The target was an HTH merR-type domain-containing protein, and the sequence used may represent only one domain of it. The site lay across its helices and the loops near its N-terminus, and the binder was a nanobody (VHH).

Target sequence: MAMNAVLAPEGIDSQITATEAATLCGVALCTITKWAREGKLSPSGADERGRKLYRLIDVAKAEYSTRKKARR

Starting nanobody: QVQLQESGGGLVQAGGSLRLSCAASGRTSRIQLMGWFRKAPGKEREFVAAIMRSSGGTYYADSVKGRFAFSRDNAKNTVYLQMNSLKPEDTAVYYCVALVPIDDDGDSTELDEYWGQGTQVTVSS

This is the structural model for those sequences.
Amino acid sequence: MAMNAVLAPEGIDSQITATEAATLCGVALCTITKWAREGKLSPSGADERGRKLYRLIDVAKAEYSTRKKARR
Amino acid sequence: QVQLQESGGGLVQAGGSLRLSCAASGRTSRIQLMGWFRKAPGKEREFVAAIMRSSGGTYYADSVKGRFAFSRDNAKNTVYLQMNSLKPEDTAVYYCVALVPIDDDGDSTELDEYWGQGTQVTVSS
């Protein structure tokens, strides 16, 4: 079925740095880097200075994934 | 299911202040993150501010840092965006957004996005 080409509207697509993600999530910067190494978080771009950027929604998903596992 | 309703928009002179409200209803206890985005004519939608529920951490776009402040009233399931020192370039429709886990007891980490209808903010010079 090819009809799903528009199934997920563009939503939260803001890009933030690892430092900003750490502040938002209330974690150390190294935790954000760890999520990236573990594949929980992938860069979505780079700023003008070449720093990796992450989508806000992906950061939120990574934070939720970590908390969900900790509950078990 | 979460519904979001923005209010508090209007017309204000440059240098003035407005406070936007976003009232959440439905299954609000599962909200992971709330935020504000804005859309001005002829421009792409721009991130304004966000608050992570689990940490209370906030993040603001550089264009609004020091002028805009997030606050919340958990008893009323409402977040506020206090906008001070407003400039004509802040003119836009402001949208409230919430991220909510799709969740059940499964392994999914996916989040749903819920958007309000928007409230117009117009800043005159």
């Amino acid at each position: 079925m090819a009809m799903n080409a528009v199934l997920a509207p563009e939503g939260i697509d803001s890009q933030i740095t690892a430092t900003e993600a750490a502040t938002l999530c209330g974690v150390a910067l190294c935790t954000i880097t760890k999520w990236a190494r573990e594949g929980k978080l992938s860069p979505s771009g780079a700023d003008e200075r070449g720093r990796k950027l992450y989508r806000l929604i992906d950061v939120a998903k990574a934070e939720y994934s970590t908390r969900k596992k900790a509950r078990r | 299911q979460v519904q979001l309703q923005e209010s508090g928009g209007g017309l204000v002179q440059a240098g003035g202040s407005l406070r936007l409200s976003c009232a959440a209803s439905g299954r609000t206890s599962r909200i992971q993150l709330m935020g504000w985005f804005r859309k001005a004519p002829g421009k792409e939608r721009e991130f304004v501010a966000a608050i992570m529920r689990s940490s209370g951490g906030t993040y603001y776009a550089d264009s609004v840092k020091g002028r805009f402040a997030f606050s919340r009233d958990n008893a009323k399931n409402t977040v506020y965006l206090q906008m001070n020192s407003l400039k004509p370039e802040d003119t836009a429709v402001y949208y409230c957004v919430a991220l909510v886990p799709i969740d059940d007891d499964g392994d999914s980490t996916e989040l749903d996005e819920y958007w309000g209808q928007g409230t117009q903010v117009t800043v005159s010079s």

All structures and outcomes described here were computed, and none was measured in an experiment. Residues are numbered sequentially along each chain, not by an antibody scheme.

At the start, the nanobody's CDR1 and CDR2 lay against target E20, L24, L56, E63 and R67. CDR3 ran from target I12 and I57 to Y64 and K68, while framework residues covered the target loop around G11 to S14. Each mutant was built on the incumbent, the best design so far, and compared with it. Mutations always refer to the nanobody.

## Mutant 1

A50R, M52Y and Y59S together came out far behind in the prediction. No reliable binding pose emerged, so the new contacts were unknown. A50 had grazed target L24 and L56, M52 had rested on target L24 and E63, and Y59 had touched target I16, E20 and L24, with a hydrogen bond to E20. A charged arginine and a rigid ring may have fitted poorly around the leucines.

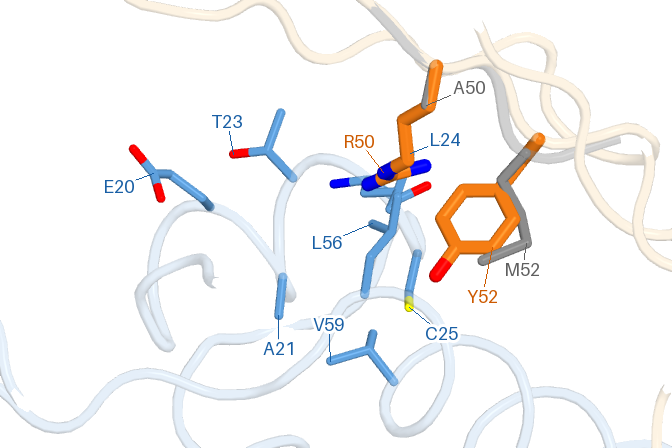
M52Y and A50R laid onto the earlier pose near target L24, C25 and L56, with old side chains gray, new ones orange and target residues blue. Dashes in these pictures mark polar contacts in a single prediction; the text follows the consensus of the predictions, so the two can differ.

## Mutant 2

Q32Y with P101G was expected to reduce affinity. Q32 had hydrogen-bonded to target E63 and R67, and both original residues had leaned on target Y64. The mutant could not be placed with confidence. Glycine may have loosened CDR3 where proline had restrained it, or tyrosine may have been too bulky.

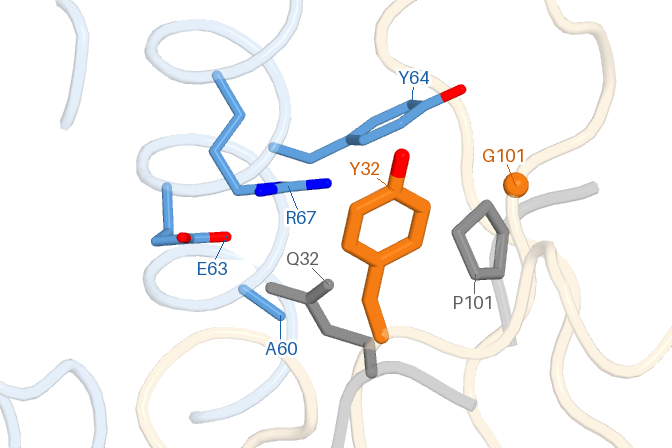
Q32Y and P101G beside target E63, Y64 and R67.

## Mutant 3

The CDR2 mutations S54I, S55I and G57S came out behind in the prediction. S54 had hydrogen-bonded to target E63 and S55 to the backbone of target L24, whereas neither isoleucine kept a stable contact. S57 gained a hydrogen bond to the target T23 backbone, but nanobody Q32 lost its bond to target E63, and nanobody R53 came near the similarly charged target R67. This edge appeared to suit small hydroxyl side chains better than branched hydrocarbons.

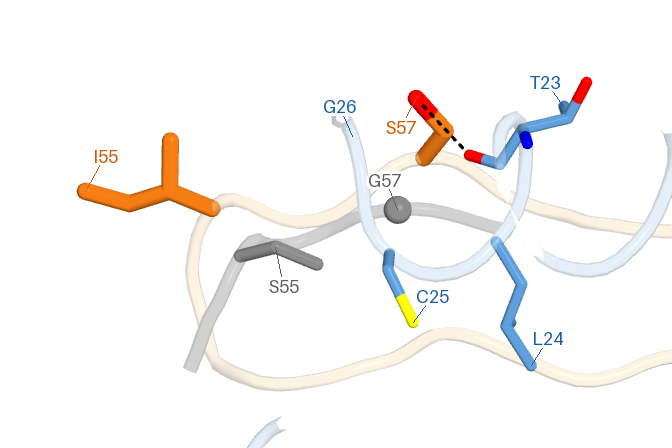
S55I and G57S beside target T23, L24, C25 and G26.

## Mutant 4

L33F and L99W lowered the expected affinity. Position 33 moved from target L56 to L24 and A60, while W99 kept the leucine's contacts with target I12 and I57 and added L56. Nanobody V97 lost touch with target I12. The larger rings reached more residues, but perhaps at the expense of their neighbors' fit.

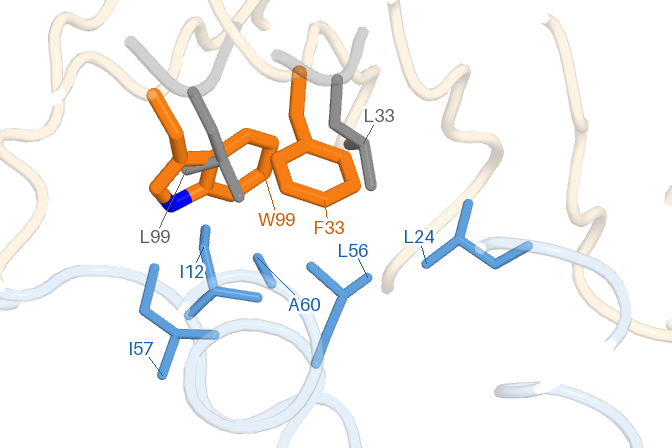
L99W and L33F among target I12, L24, L56, I57 and A60.

## Mutant 5

With S55F and G106W, the mutant fell behind in the prediction. F55 gave up the serine's hydrogen bond to the target L24 backbone and only brushed target C25 and G26. W106 retained the main-chain bond to target K68 and reached target R72. New backbone bonds from nanobody G57 and D105 apparently did not compensate, and nanobody Q32 again lost its bond to target E63.

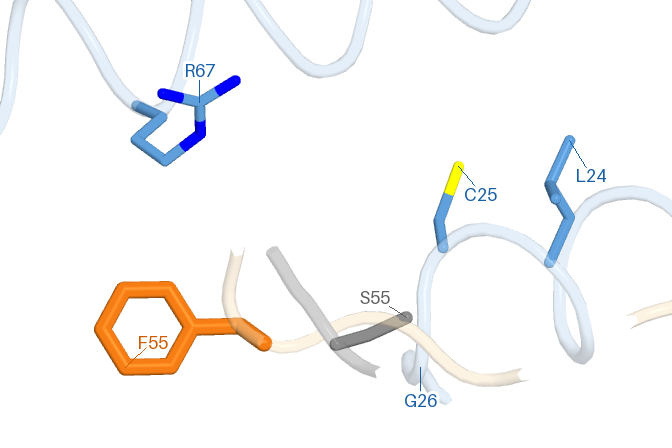
S55F near target L24, C25 and G26.

## Mutant 6

Affinity was expected to drop with S54G and L111E. Glycine removed the hydroxyl that had bonded to target E63, and glutamate put a charge where leucine had covered target A60, K61 and Y64. No dependable pose was found. Although the target lysine offered an opposite charge, this patch probably favored nonpolar cover.

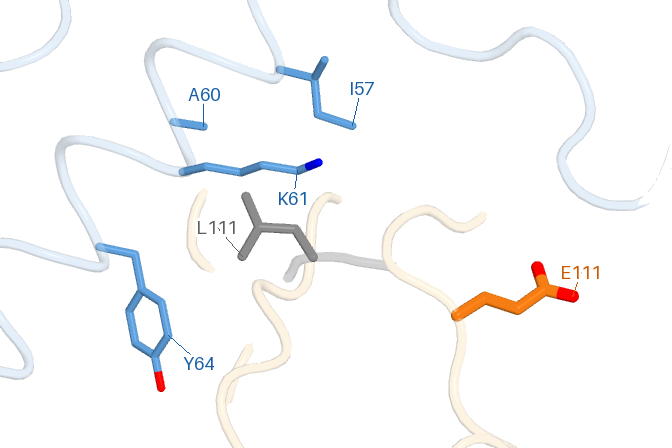
L111E laid onto the earlier pose, near target A60, K61 and Y64.

## Mutant 7

Y59D and D104P came out ahead in the prediction, and this mutant became the incumbent. The contacts did not explain the gain. D59 lost the tyrosine's hydrogen bond and wider packing and set a negative charge beside target E20, while nanobody Q32 lost its bond to target E63. P104 only skimmed target Y64 and K68. Proline may have stiffened CDR3 in a useful shape, but neither mutation was tested alone.

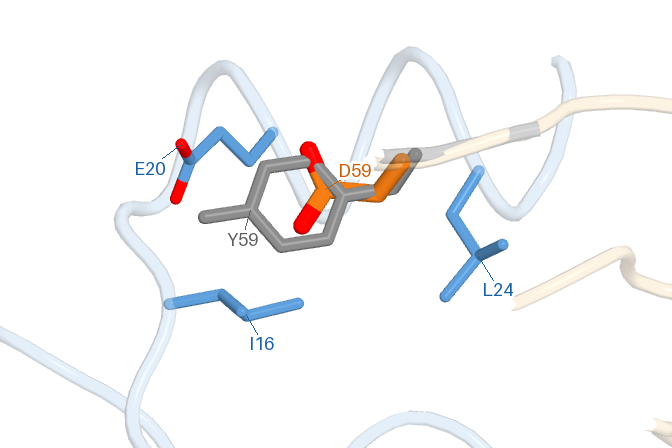
Y59D beside target I16, E20 and L24.

## Mutant 8

Q32N, R53M and S108L were expected to enhance affinity, and all three were carried forward. The shorter N32 lost the hydrogen bond to target R67, position 53 had no lasting contact before or after, and L108 kept the main-chain bond to target K68. Nanobody R45 gained a bond to the target G11 backbone. Removing a positive charge from the neighborhood of target R67 may have helped, though the contacts gave no clear reason.

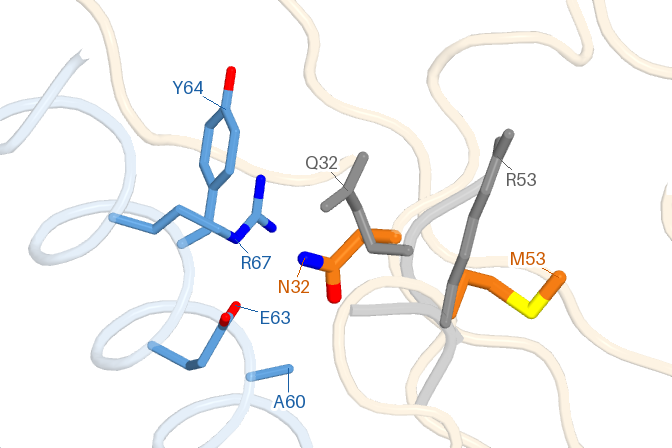
Q32N and R53M near target E63, Y64 and R67.

## Mutant 9

P101M with D103T finished far behind in the prediction. M101 still lay against target Y64, but T103 lost the backbone hydrogen bond to target K68. Nanobody L108 also lost its bond to that lysine, and nanobody T109 left target S65. Losses spread along CDR3 suggested that the loop's shape had been disturbed.

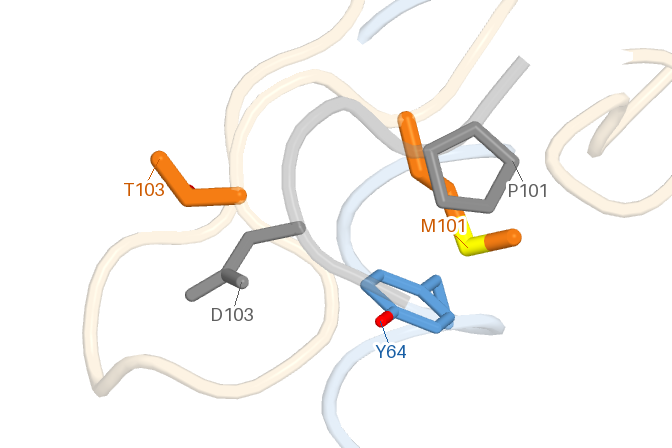
D103T and P101M beside target Y64.

## Mutant 10

L33F, G57L and P104M were expected to reduce affinity sharply. F33 abandoned target L56 and made only glancing contact with target L24 and A60, while L57 and M104 found nothing substantial. Nanobody D103 lost its bond to target K68, possibly because the adjacent proline was gone. A salt bridge from nanobody K65 to target E20 also disappeared.

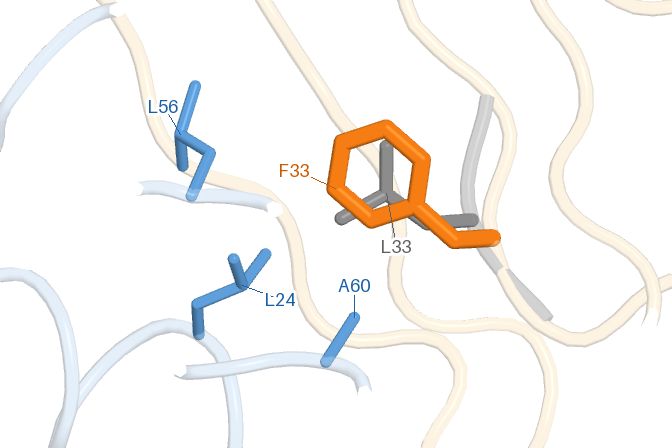
L33F among target L24, L56 and A60.

## Mutant 11

The pair G57I and P101F came out behind in the prediction. I57 settled against target L24, and F101 kept the contact with target Y64. However, the whole pose moved: nanobody F37 left target I12, F47 left target S14, and R45 lost its bond to target G11. The added bulk seemed to be accommodated by displacing the framework.

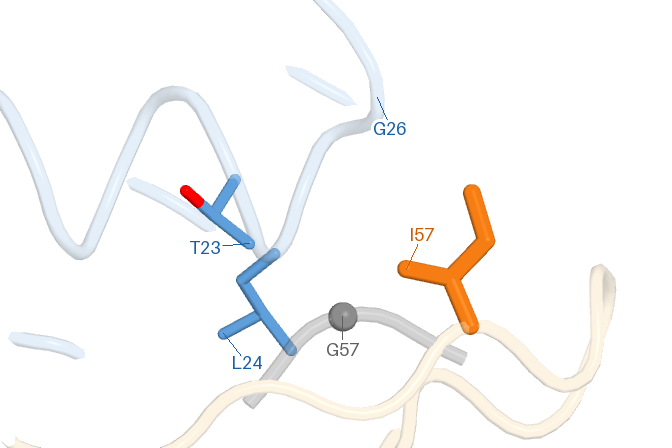
G57I near target T23, L24 and G26.

## Mutant 12

R30S and V97F raised the expected affinity and gave a new incumbent. Position 30 made no consistent target contact in either form. F97 lay against target I12, as valine had, and nanobody L33 gained contact with target L24. The ring plausibly filled the space by the nonpolar isoleucine more completely, although a contribution from R30S could not be excluded.

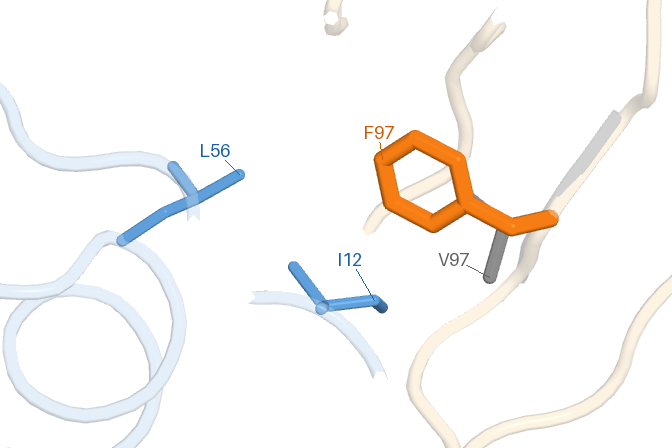
V97F near target I12 and L56.

## Mutant 13

I51A, S54K and E113R trailed the incumbent in the prediction. Position 51 stayed marginal. K54 formed no salt bridge with target E63, lost the serine's hydrogen bond, and lay against the positive target R67. R113 gained a salt bridge to target D13 but gave up the bond to the target I12 backbone. Nanobody R45 meanwhile lost its own bridge to D13, so the new arginine seemed merely to replace an existing partner.

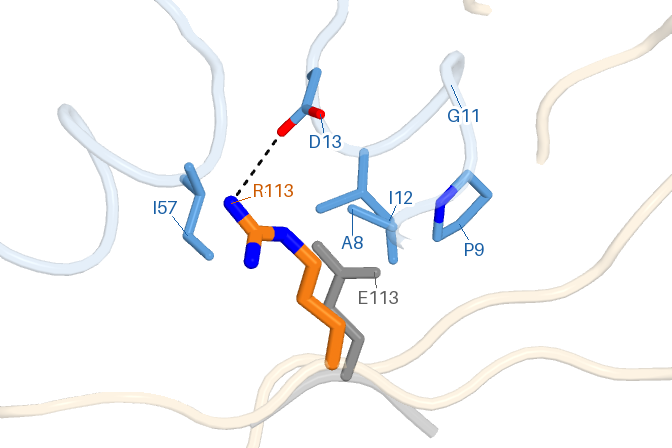
E113R beside target G11, I12, D13 and I57.

## Mutant 14

F97P combined with G106N was expected to reduce affinity. P97 still touched target I12, and N106 kept the backbone bond to target K68. The losses lay elsewhere, with nanobody L33 leaving target L24, M52 leaving target C25, and R45 no longer bonding to target G11. Proline offers less surface and no backbone NH, which may have unsettled the surrounding interface.

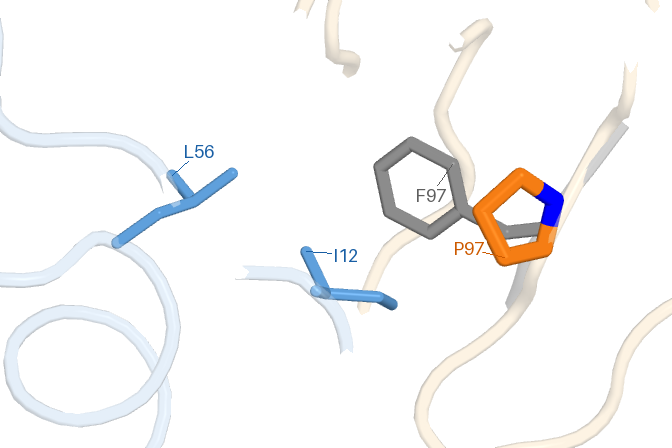
F97P near target I12 and L56.

## Mutant 15

The prediction put M52V with S54L far behind. M52 had spanned target L24, C25, A60 and E63, but the shorter valine reached only L24. L54 stayed against target R67 but could not hydrogen-bond to target E63. The loss of both reach and a polar anchor in CDR2 was a likely explanation.

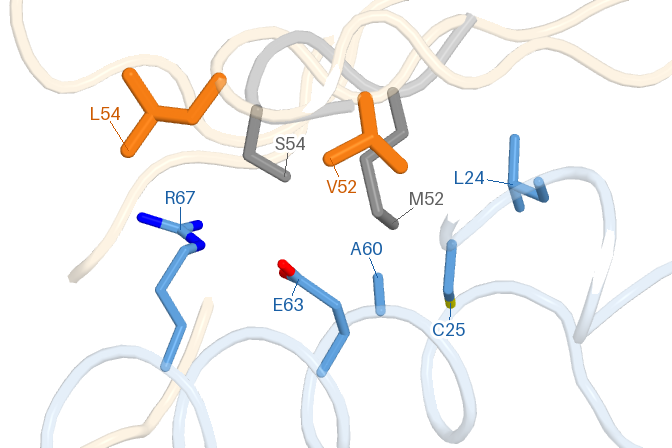
M52V and S54L among target L24, C25, A60, E63 and R67.

## Mutant 16

A large drop in affinity was expected from S54N and D59G. Although polar, N54 did not reproduce the bond to target E63, suggesting that the serine's length mattered too. G59 removed the like-charge pairing with target E20, along with the packing against it. Nanobody R45 and Y95 also lost contacts with target G11 and L7, respectively. Relieving the apparent repulsion was not enough in this combination.

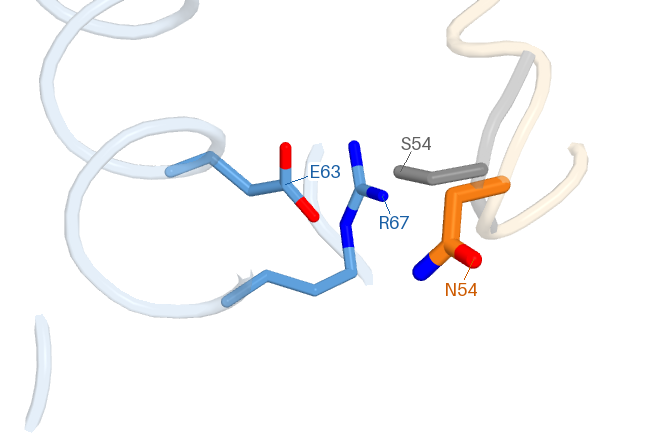
S54N beside target E63 and R67.

## Mutant 17

F97W and L108Q came out behind in the prediction. W97 touched target L56 instead of I12, while Q108 preserved the main-chain bond to target K68. Nanobody R45 lost its links to target G11 and D13, and nanobody Y95 left target L7. Tryptophan may have been too large to let the framework sit close to the target loop.

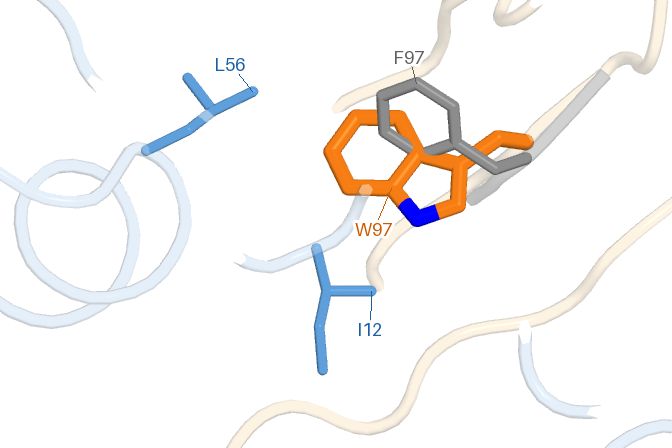
F97W near target I12 and L56.

## Mutant 18

M52W and L111W were expected to reduce affinity greatly. The mutant yielded no trustworthy pose. Methionine had fitted among target L24, C25, A60 and E63, and leucine against target A60 and K61. One or both spaces probably could not accept a broad, rigid indole.

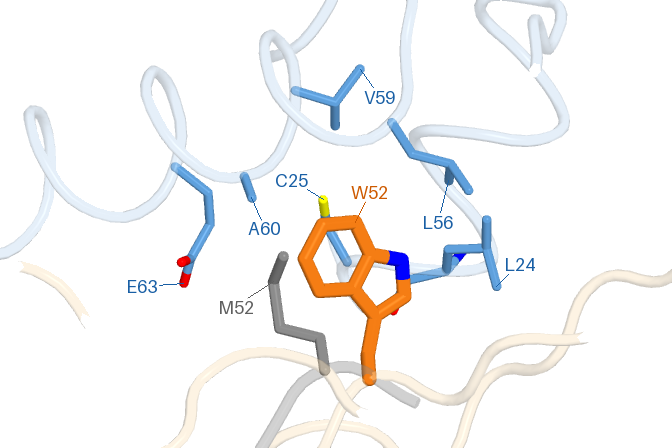
M52W near target L24, C25, L56, A60 and E63.

## Mutant 19

G57R with G106E landed far behind in the prediction. R57 lay against target L24 and G26, and E106 kept the backbone bond to target K68, but neither formed a salt bridge. Nanobody S54 lost its bond to target E63, and M52 lost contact with target A60. As at least one possible cause, the long arginine may have pushed CDR2 out of place.

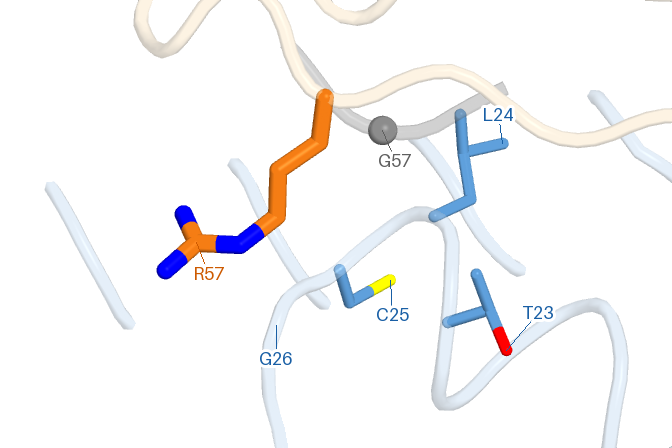
G57R beside target T23, L24, C25 and G26.

## The final incumbent

Mutant 12 was the best design overall, carrying R30S, Q32N, R53M, Y59D, V97F, D104P and S108L. It came out far ahead of the start in the prediction, and its interface was modelled with moderate confidence.

Final nanobody: QVQLQESGGGLVQAGGSLRLSCAASGRTSSINLMGWFRKAPGKEREFVAAIMMSSGGTDYADSVKGRFAFSRDNAKNTVYLQMNSLKPEDTAVYYCFALVPIDPDGDLTELDEYWGQGTQVTVSS

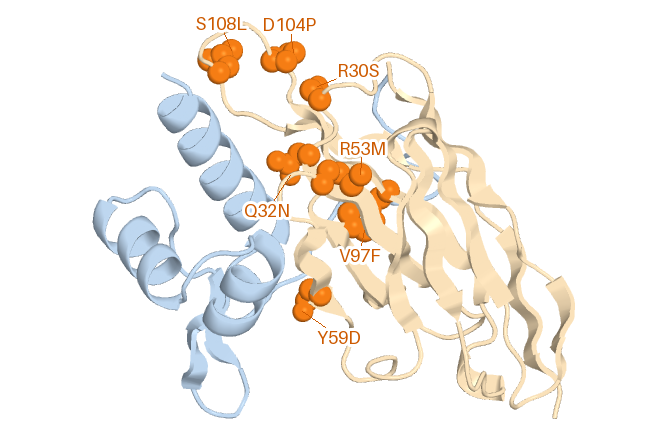
The final complex, with the target pale blue, the nanobody pale orange and side chains that differ from the start as orange spheres.

## What the predictions favored

Because mutations were always combined, preferences at single positions remained inferences. The predictions favored fitted nonpolar side chains over the target's hydrophobic surface: nanobody F97 and L99 at target I12 and I57, L33 at L24 and L56, the flexible M52 between L24 and E63, and L111 at A60 and K61. Phenylalanine suited position 97, but every mutant with an aromatic at 33, 52, 99 or 111 fell behind.

At the polar edges, they favored nanobody serines 54 and 55, bonded to target E63 and the L24 backbone, with glycine left at 57. Nanobody R45 and E113 held the target loop from G11 to D13. CDR3 did best with prolines at 101 and 104 and glycine at 106, reaching target K68 through the main chain at 103, 106 and 108. Aspartate at nanobody position 59 was tolerated beside target E20, without being shown to help.

The changes to avoid were replacing those serines, glycines or prolines, shortening M52, introducing tryptophan at the interface, and adding a charge merely because an opposite one lay nearby.